The target is a DUF503 domain-containing protein from Myxococcota, possibly just one domain of it. The site combines helices, strands and loops, with many charged side chains, and the binder is an antibody Fv.

Target sequence: MIQRFCFVKLRDDEVATRGELAELLHAQLTSAGADAVIGLPADDSAARWDLSIVITAASLEAWNALAMLPAMTGVFDELAARSEVVKAWTFDAIR

Starting Fv: VH: QVQLQQSGAELVKPGASVKLSCKASGYTSPNQYIYWVKQRPGQGLEWIGEIKMSKGTTNFNEKFKSKATLTVDKSSSTAYMQLSSLTSEDSAVYYCTRFGSRAYWGQGTLVTVSA VL: DIQMTQSPASLSVSVGETVTITCRASENVDEYLAWYQQKQGKSPQLLVYAADQLGDGVPSRFSGSGSGTQYSLKINSLQSEDFGSYYCQHYYGKTLTFGGGTKLEIK

Predicted starting complex, target first:
């Protein structure tokens, strides 16, 4: 089981509408076939970030194939356009 | 899939102005910023300024604030940079680009200022 | 403006070697730092974003690291297509500054 963690710092002029962006990202990722969870900062420990995204895939190969889909690249192109930083890491979940 | 197509080379006289274009195609976001970068022959890269495609809001490197004017045409997804009062110091390749995790660079426009 | 000091300015190496290029910022840039490759006569291309995030399609032999004022680009097992110029760039705050560049030449 693969988990892809993304953490996003939006450009200053995109922060006020981050709730709308979160809903858009969830809809687009779901439509592309991704199993995704979107988060907003819950307390000061997350205050550096505006959004979190966790995508689950069955394997690294499944994640790589999903990430290359035009729908997925379109979602991340839009995210990049609104962001100062997107940091992401891929983990193999131990269960 | 995103492409930035820039206008062709310019040969101009000192004191003139030129207007360079940068057309975005593919999956283009109206929320994206287009950045302009100068590179003199054999030298490094220098940021000129940026413009938001949807709103036309700009931010400049102070060095270029009186040299460059940035505009957009939203209907054609095209950003423009006008360089005024040209001197030999303005002879360079000018790039448009989108920075970030999905950065794309235009092919560059050569501007040659020759008396 | 935050000044970016890049070193070395040039480097002559052989295919298969490991290369490290460094970039020092005059102030903290908080990992808002990118690395670009530029081959002669071509546009720059993104290698690394946000100090340590590899750009799409960039080979895994490239890696970025660092924090605060000190950053590095590492190229493991250099390939013939890796020769060219390399630039760091901060985008912290409302300004952007490029490093002076590193020319990577075949030995």
């Amino acid at each position: 089981m693969i988990q892809r963690f993304c953490f996003v710092k939006l450009r200053d002029d995109e922060v006020a509408t981050r709730g709308e962006l979160a809903e858009l990202l969830h809809a687009q990722l779901t439509s592309a076939g991704a199993d995704a969870v979107i988060g907003l900062p819950a307390d000061d420990s997350a205050a550096r970030w505006d959004l979190s995204i966790v995508i689950t895939a069955a394997s690294l190969e499944a994640w790589n194939a999903l990430a290359m889909l035009p729908a997925m690249t379109g979602v991340f192109d839009e995210l990049a356009a609104r962001s100062e930083v997107v940091k992401a890491w891929t983990f193999d979940a131990i269960r | 899939q995103v492409q930035l197509q820039q206008s062709g080379a310019e040969l101009v006289k000192p004191g003139a102005s030129v207007k360079l274009s940068c057309k975005a195609s593919g999956y283009t976001s109206p929320n994206q910023y287009i950045y302009w970068v100068k590179q003199r022959p054999g030298q490094g890269l220098e940021w000129i300024g940026e413009i938001k495609m949807s709103k036309g809001t700009t931010n400049f490197n102070e060095k270029f604030k009186s040299k460059a004017t940035l505009t957009v045409d939203k209907s054609s997804s095209t950003a423009y940079m006008q360089l005024s009062s040209l001197t030999s110091e303005d002879s360079a390749v000018y790039y448009c680009t989108r920075f970030g995790s999905r950065a794309y660079w235009g092919q560059g426009t050569l501007v040659t200022v020759s008396a | 403006d935050i000044q970016m000091t890049q070193s070395p300015a040039s480097l002559s190496v052989s295919v298969g070697e490991t290369v490290t290029i460094t970039c020092r910022a005059s102030e903290n840039v908080d990992e808002y730092l990118a690395w670009y490759q530029q081959k002669q006569g071509k546009s720059p291309q993104l290698l690394v974003y946000a100090a340590d995030q590899l750009g799409d399609g960039v080979p895994s032999r490239f890696s970025g690291s660092g924090s605060g004022t000190q950053y590095s680009l590492k190229i493991n097992s250099l390939q013939s297509e890796d020769f060219g110029s390399y630039y760091c760039q901060h985008y912290y705050g409302k300004t952007l500054t490029f490093g002076g560049g590193t020319k990577l030449e075949i030995k």

The site's helical part includes Asp13, Glu14 and much of Thr73 to Arg82. Strands supply Lys9 and Glu84 to Trp89, and loops add Arg11 and Arg48. Binder residues are marked VH or VL, unmarked residues are the target's, and numbering is sequential along each chain. All structures and binding outcomes here are computed predictions, not laboratory measurements.

## Design 1: VH Lys52Thr and Ser101Gly

VH Lys52Thr removes a lysine that forms salt bridges with Asp13 and Glu14, while VH Ser101Gly trims a serine that grazes Ala80. Computed binding goes down sharply from the start. The Fv cannot be placed reliably, so there are no new contacts to read. Lost charge pairing is the likelier cause, though the glycine may also loosen CDR-H3.

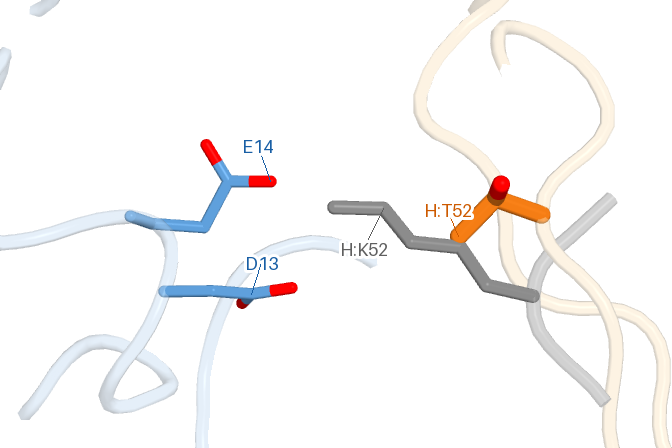
VH Lys52Thr beside Asp13 and Glu14, with the old side chain gray, the new one orange and target residues blue. These views use one predicted model apiece and draw its polar contacts as dashes; the text counts only contacts that most of the models share.

## Design 2: VL Tyr91Trp

VL Tyr91Trp enlarges a CDR-L3 ring that only brushes Glu84 and Val85. Predicted affinity increases greatly, making this the best design so far. The tryptophan hydrogen-bonds to the Glu84 backbone, so the indole probably reaches the strand better than the phenol does. Elsewhere, VH Ser101 settles against Val86 and VH Tyr104 bonds to Asp77, while the links from VH Glu50 to Arg11 and from VL Tyr49 to the Val86 backbone are lost. The swap is carried forward.

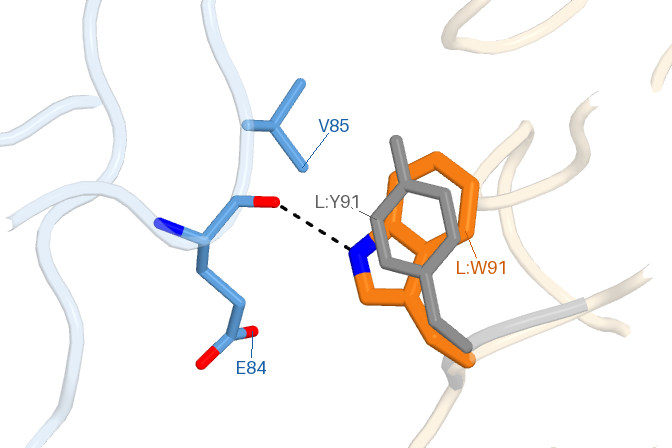
VL Tyr91Trp with Glu84 and Val85.

## Design 3: VH Tyr27Gln and VL Gln53Tyr

VH Tyr27Gln replaces a ring lying against Gly74 and Asp77. VL Gln53Tyr replaces a glutamine that rests on Lys87 and hydrogen-bonds to the Ala88 backbone. The modelled interface deteriorates badly. The new glutamine merely skims the helix, and the new tyrosine touches Lys87 and Ala88 without the backbone bond. Either loss could be responsible.

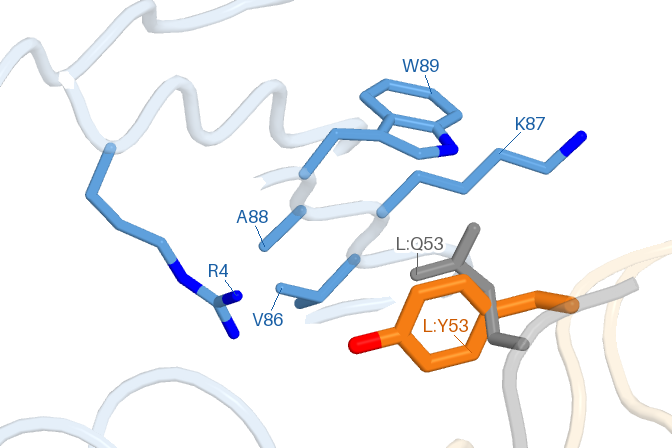
VL Gln53Tyr near Val86, Lys87, Ala88 and Trp89.

## Design 4: VL Tyr32Asp

The tyrosine replaced in VL Tyr32Asp hydrogen-bonds to Glu84 and lies against both it and Val85. The modelled interaction gets weaker. A carboxylate now sits close to Glu84, probably adding repulsion to the cost of losing the ring's packing.

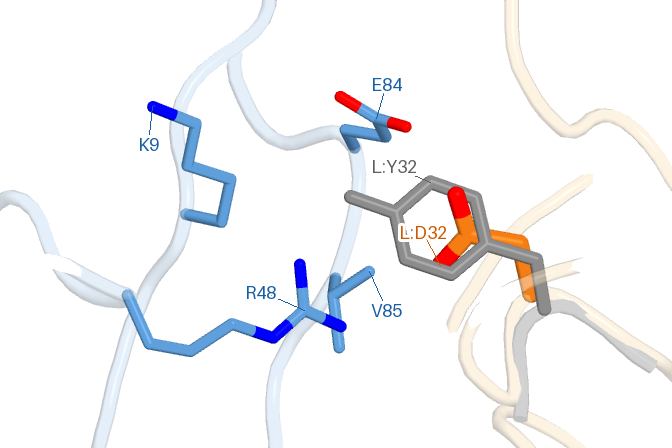
VL Tyr32Asp among Lys9, Arg48, Glu84 and Val85.

## Design 5: VH Gln32Phe and VL Tyr49Val

VH Gln32Phe changes a residue that hardly reaches Ala81. VL Tyr49Val shortens a framework residue that bonds to the Glu84 backbone and leans on Val86. Predicted affinity is essentially unchanged, and neither swap is kept. The phenylalanine packs against Ala81, while the valine makes no lasting contact. A gain may be cancelling a loss, or both may matter little.

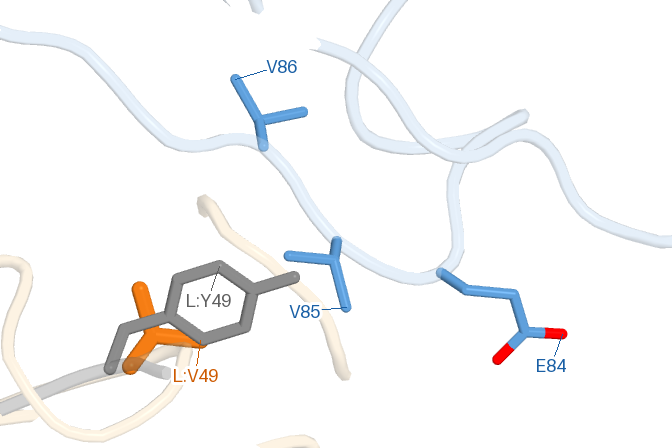
VL Tyr49Val alongside Glu84, Val85 and Val86.

## Design 6: VH Tyr33Phe

VH Tyr33Phe takes the hydroxyl off a ring that sits against Arg11 and hydrogen-bonds to Asp13. Computed binding holds about level, and the tyrosine stays. Phenylalanine preserves the Arg11 packing, which suggests that the bond to Asp13 adds little.

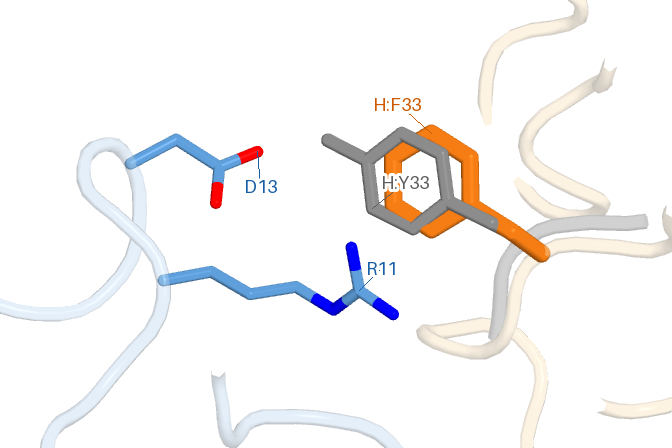
VH Tyr33Phe with Arg11 and Asp13.

## Design 7: VH Tyr33Arg and VL Gln53Lys

VH Tyr33Arg replaces that same ring on Arg11 and Asp13, and VL Gln53Lys replaces the glutamine on Lys87 and Ala88. Together they are expected to reduce affinity severely. No dependable pose emerges. Each swap puts a positive charge near one on the target, so repulsion is plausible at either position.

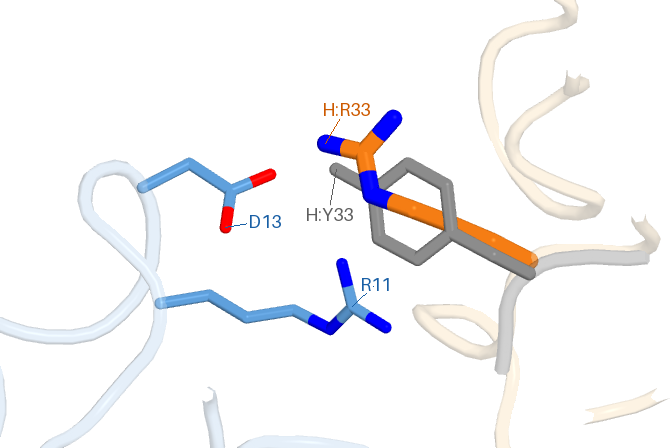
VH Tyr33Arg laid onto the earlier design's pose, beside Arg11 and Asp13.

## Design 8: VL Gln53Arg

VL Gln53Arg alone changes the glutamine that lies along Lys87 and bonds to the Ala88 backbone. Predicted affinity decreases steeply, and the Fv's placement becomes uncertain. Arginine may be repelled by Lys87. Since the design with uncharged tyrosine here also suffers, albeit with a second swap, the glutamine's size and backbone bond may matter too.

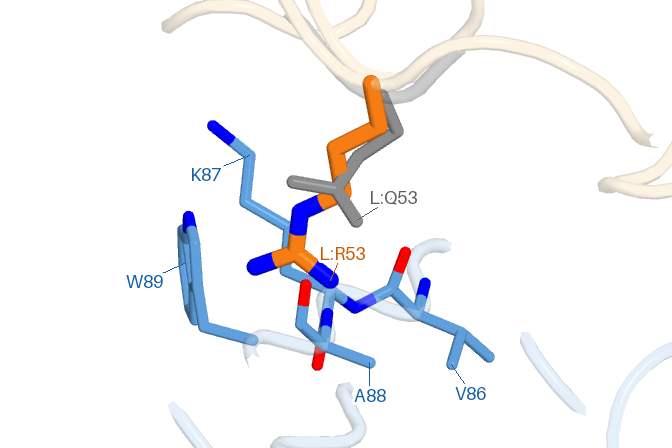
VL Gln53Arg superimposed on the earlier design's pose, with Val86 through Trp89.

## Design 9: VH Ser29Asn and Phe99Tyr

VH Ser29Asn alters a serine hydrogen-bonded to Glu78, and VH Phe99Tyr adds a hydroxyl to a ring at the fringe of Arg11. Computed binding goes down. The asparagine touches Glu78 and Ala81 without the hydrogen bond, and the tyrosine still scarcely meets Arg11. CDR-H3 also loses packing against Phe76 and Val86. The missing bond may contribute, but the two swaps cannot be separated.

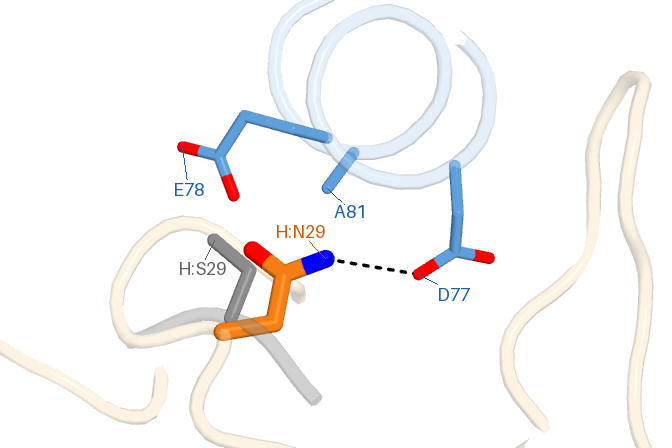
VH Ser29Asn near Asp77, Glu78 and Ala81.

## Design 10: VH Ser29Phe

VH Ser29Phe exchanges the same Glu78-bonded serine for an aromatic ring. The result is a weaker modelled interaction. The ring spreads over Asp77, Glu78 and Ala81, but Glu78 loses its bonds to both this position and VH Asn31. As with asparagine, extra packing seems a poor substitute for a small hydroxyl on this acidic helix.

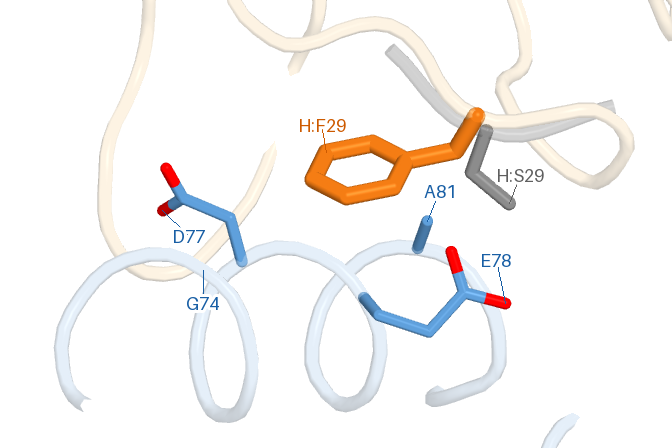
VH Ser29Phe with Gly74, Asp77, Glu78 and Ala81.

## Design 11: VL Tyr32Phe and Gln53Arg

VL Tyr32Phe removes the hydroxyl that bonds to Glu84, while VL Gln53Arg again replaces the glutamine on Lys87 and Ala88. Computed binding drops a long way, leaving no trustworthy pose. The arginine does this by itself in design 8, so we learn little about the phenylalanine.

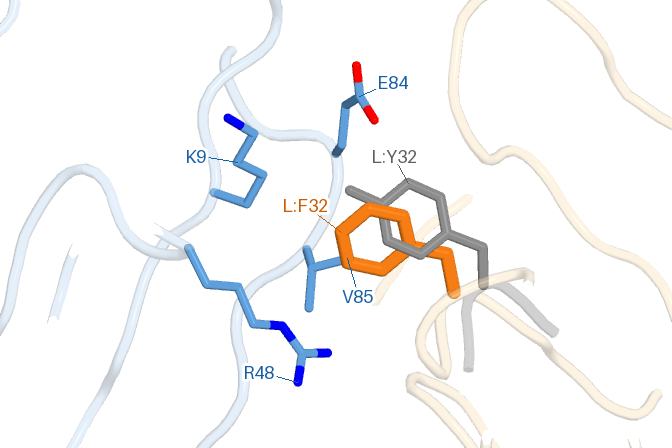
VL Tyr32Phe among Lys9, Arg48, Glu84 and Val85.

## Design 12: VL Asp30Gln

VL Asp30Gln neutralizes an aspartate that holds Arg48 through a salt bridge and a backbone hydrogen bond. The modelled interface deteriorates. Glutamine makes only glancing contact with Arg48, suggesting that this loop arginine needs a negatively charged partner.

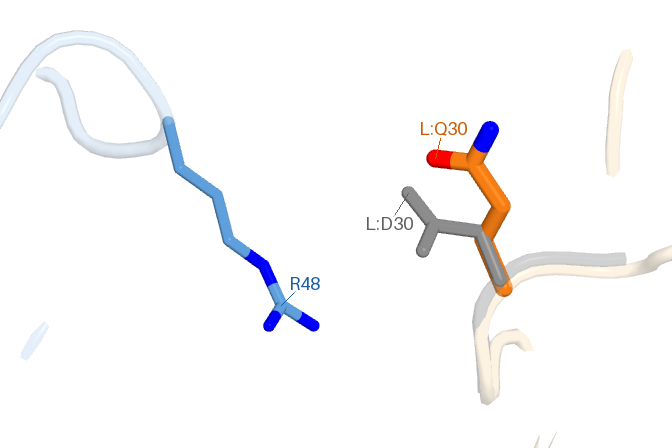
VL Asp30Gln beside Arg48.

## Design 13: VH Asn31Gln

VH Asn31Gln lengthens an amide that bonds to Glu78 and rests against Arg82. Predicted affinity barely moves, and the swap is not retained. Glutamine keeps the Arg82 contact but gives up the hydrogen bond, which therefore looks dispensable.

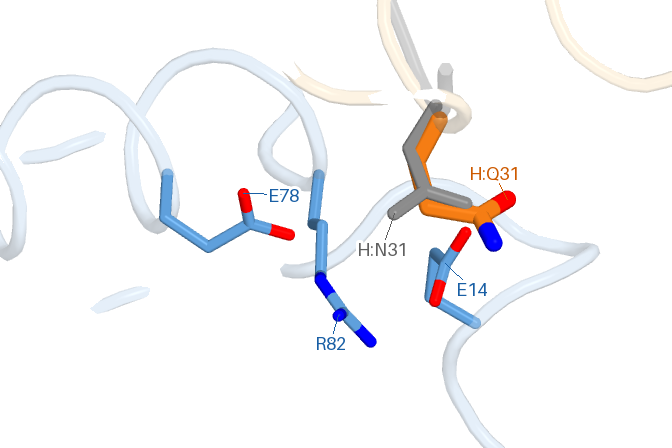
VH Asn31Gln with Glu14, Glu78 and Arg82.

## Design 14: VL Tyr49His and Thr95Pro

VL Tyr49His replaces the tyrosine that bonds to the Glu84 backbone and leans on Val86. VL Thr95Pro changes a CDR-L3 residue with no persistent target contact. The modelled interface improves, and both swaps join VL Trp91 in the best design so far.

Histidine hydrogen-bonds to the Val86 backbone, while proline likewise stays off the target. VH Glu50 regains its salt bridge to Arg11, and VL Tyr32 loses its bond to Glu84. The smaller ring may suit the strand better, or proline may stiffen the loop; neither is tested alone.

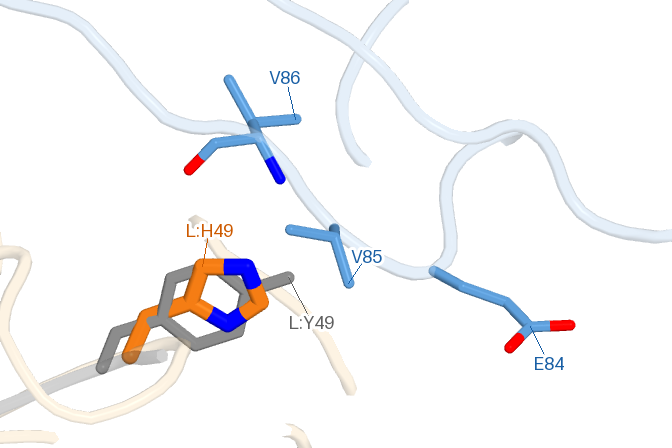
VL Tyr49His alongside Glu84, Val85 and Val86.

## Design 15: VH Tyr33Asp and Lys52Leu

VH Tyr33Asp removes the ring that lies against Arg11 and Asp13 and bonds to the latter. VH Lys52Leu removes the lysine paired with Asp13 and Glu14. Against design 14, predicted affinity decreases. The aspartate forms a salt bridge with Arg11, but leucine hardly engages the target, and hydrogen bonding to Glu78 shifts from VH Tyr27, VH Ser29 and VH Asn31 to VH Thr28. The new charge pair apparently cannot repay these losses.

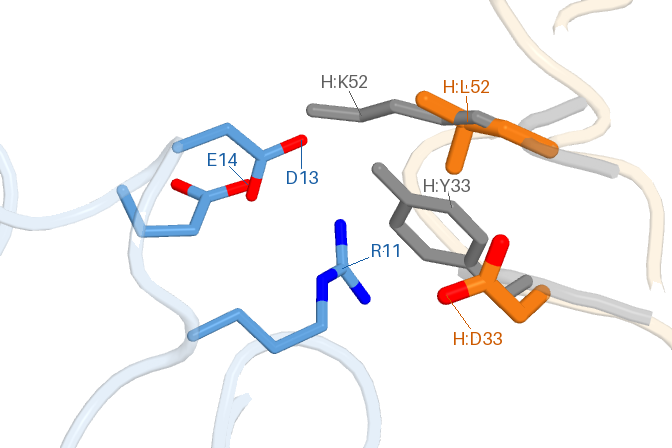
VH Tyr33Asp and VH Lys52Leu with Arg11, Asp13 and Glu14.

## The best design and what the target wants

Design 14 is the best overall, carrying VL Tyr49His, VL Tyr91Trp and VL Thr95Pro. Its interface is confidently modelled, and its predicted affinity is far above that of the start.

Final Fv: VH: QVQLQQSGAELVKPGASVKLSCKASGYTSPNQYIYWVKQRPGQGLEWIGEIKMSKGTTNFNEKFKSKATLTVDKSSSTAYMQLSSLTSEDSAVYYCTRFGSRAYWGQGTLVTVSA VL: DIQMTQSPASLSVSVGETVTITCRASENVDEYLAWYQQKQGKSPQLLVHAADQLGDGVPSRFSGSGSGTQYSLKINSLQSEDFGSYYCQHWYGKPLTFGGGTKLEIK

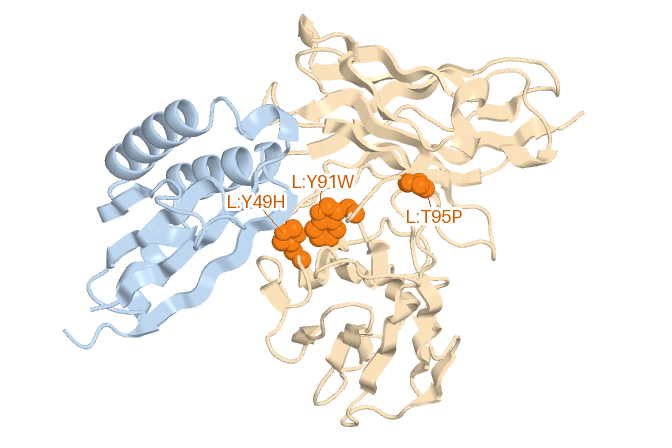
The final complex, with the target pale blue, the binder pale orange and the side chains that differ from the start as orange spheres.

Along the strand from Glu84 to Ala88, the predictions favor side chains that hydrogen-bond to the target's backbone. Tryptophan at VL 91 is the clearest gain, and glutamine at VL 53 is worth preserving. Histidine at VL 49 is supported only together with proline at VL 95.

Around the strand, they favor complementary charges: VL Asp30 for Arg48 and, judging from paired swaps, VH Lys52 for Asp13 and Glu14. The final model also pairs VL Glu31 and VL Asp52 with Lys87, VH Glu50 with Arg11, and VH Arg98 and VH Arg102 with Asp77, though these positions are untested. Serine is preferred at VH 29, facing Glu78, and aromatic rings appear to suit VL 32 and VH 33, where their hydrogen bonds seem optional.

The predictions argue against positive charge at VL 53 beside Lys87, negative charge at VL 32 beside Glu84, and extra bulk at VH 29.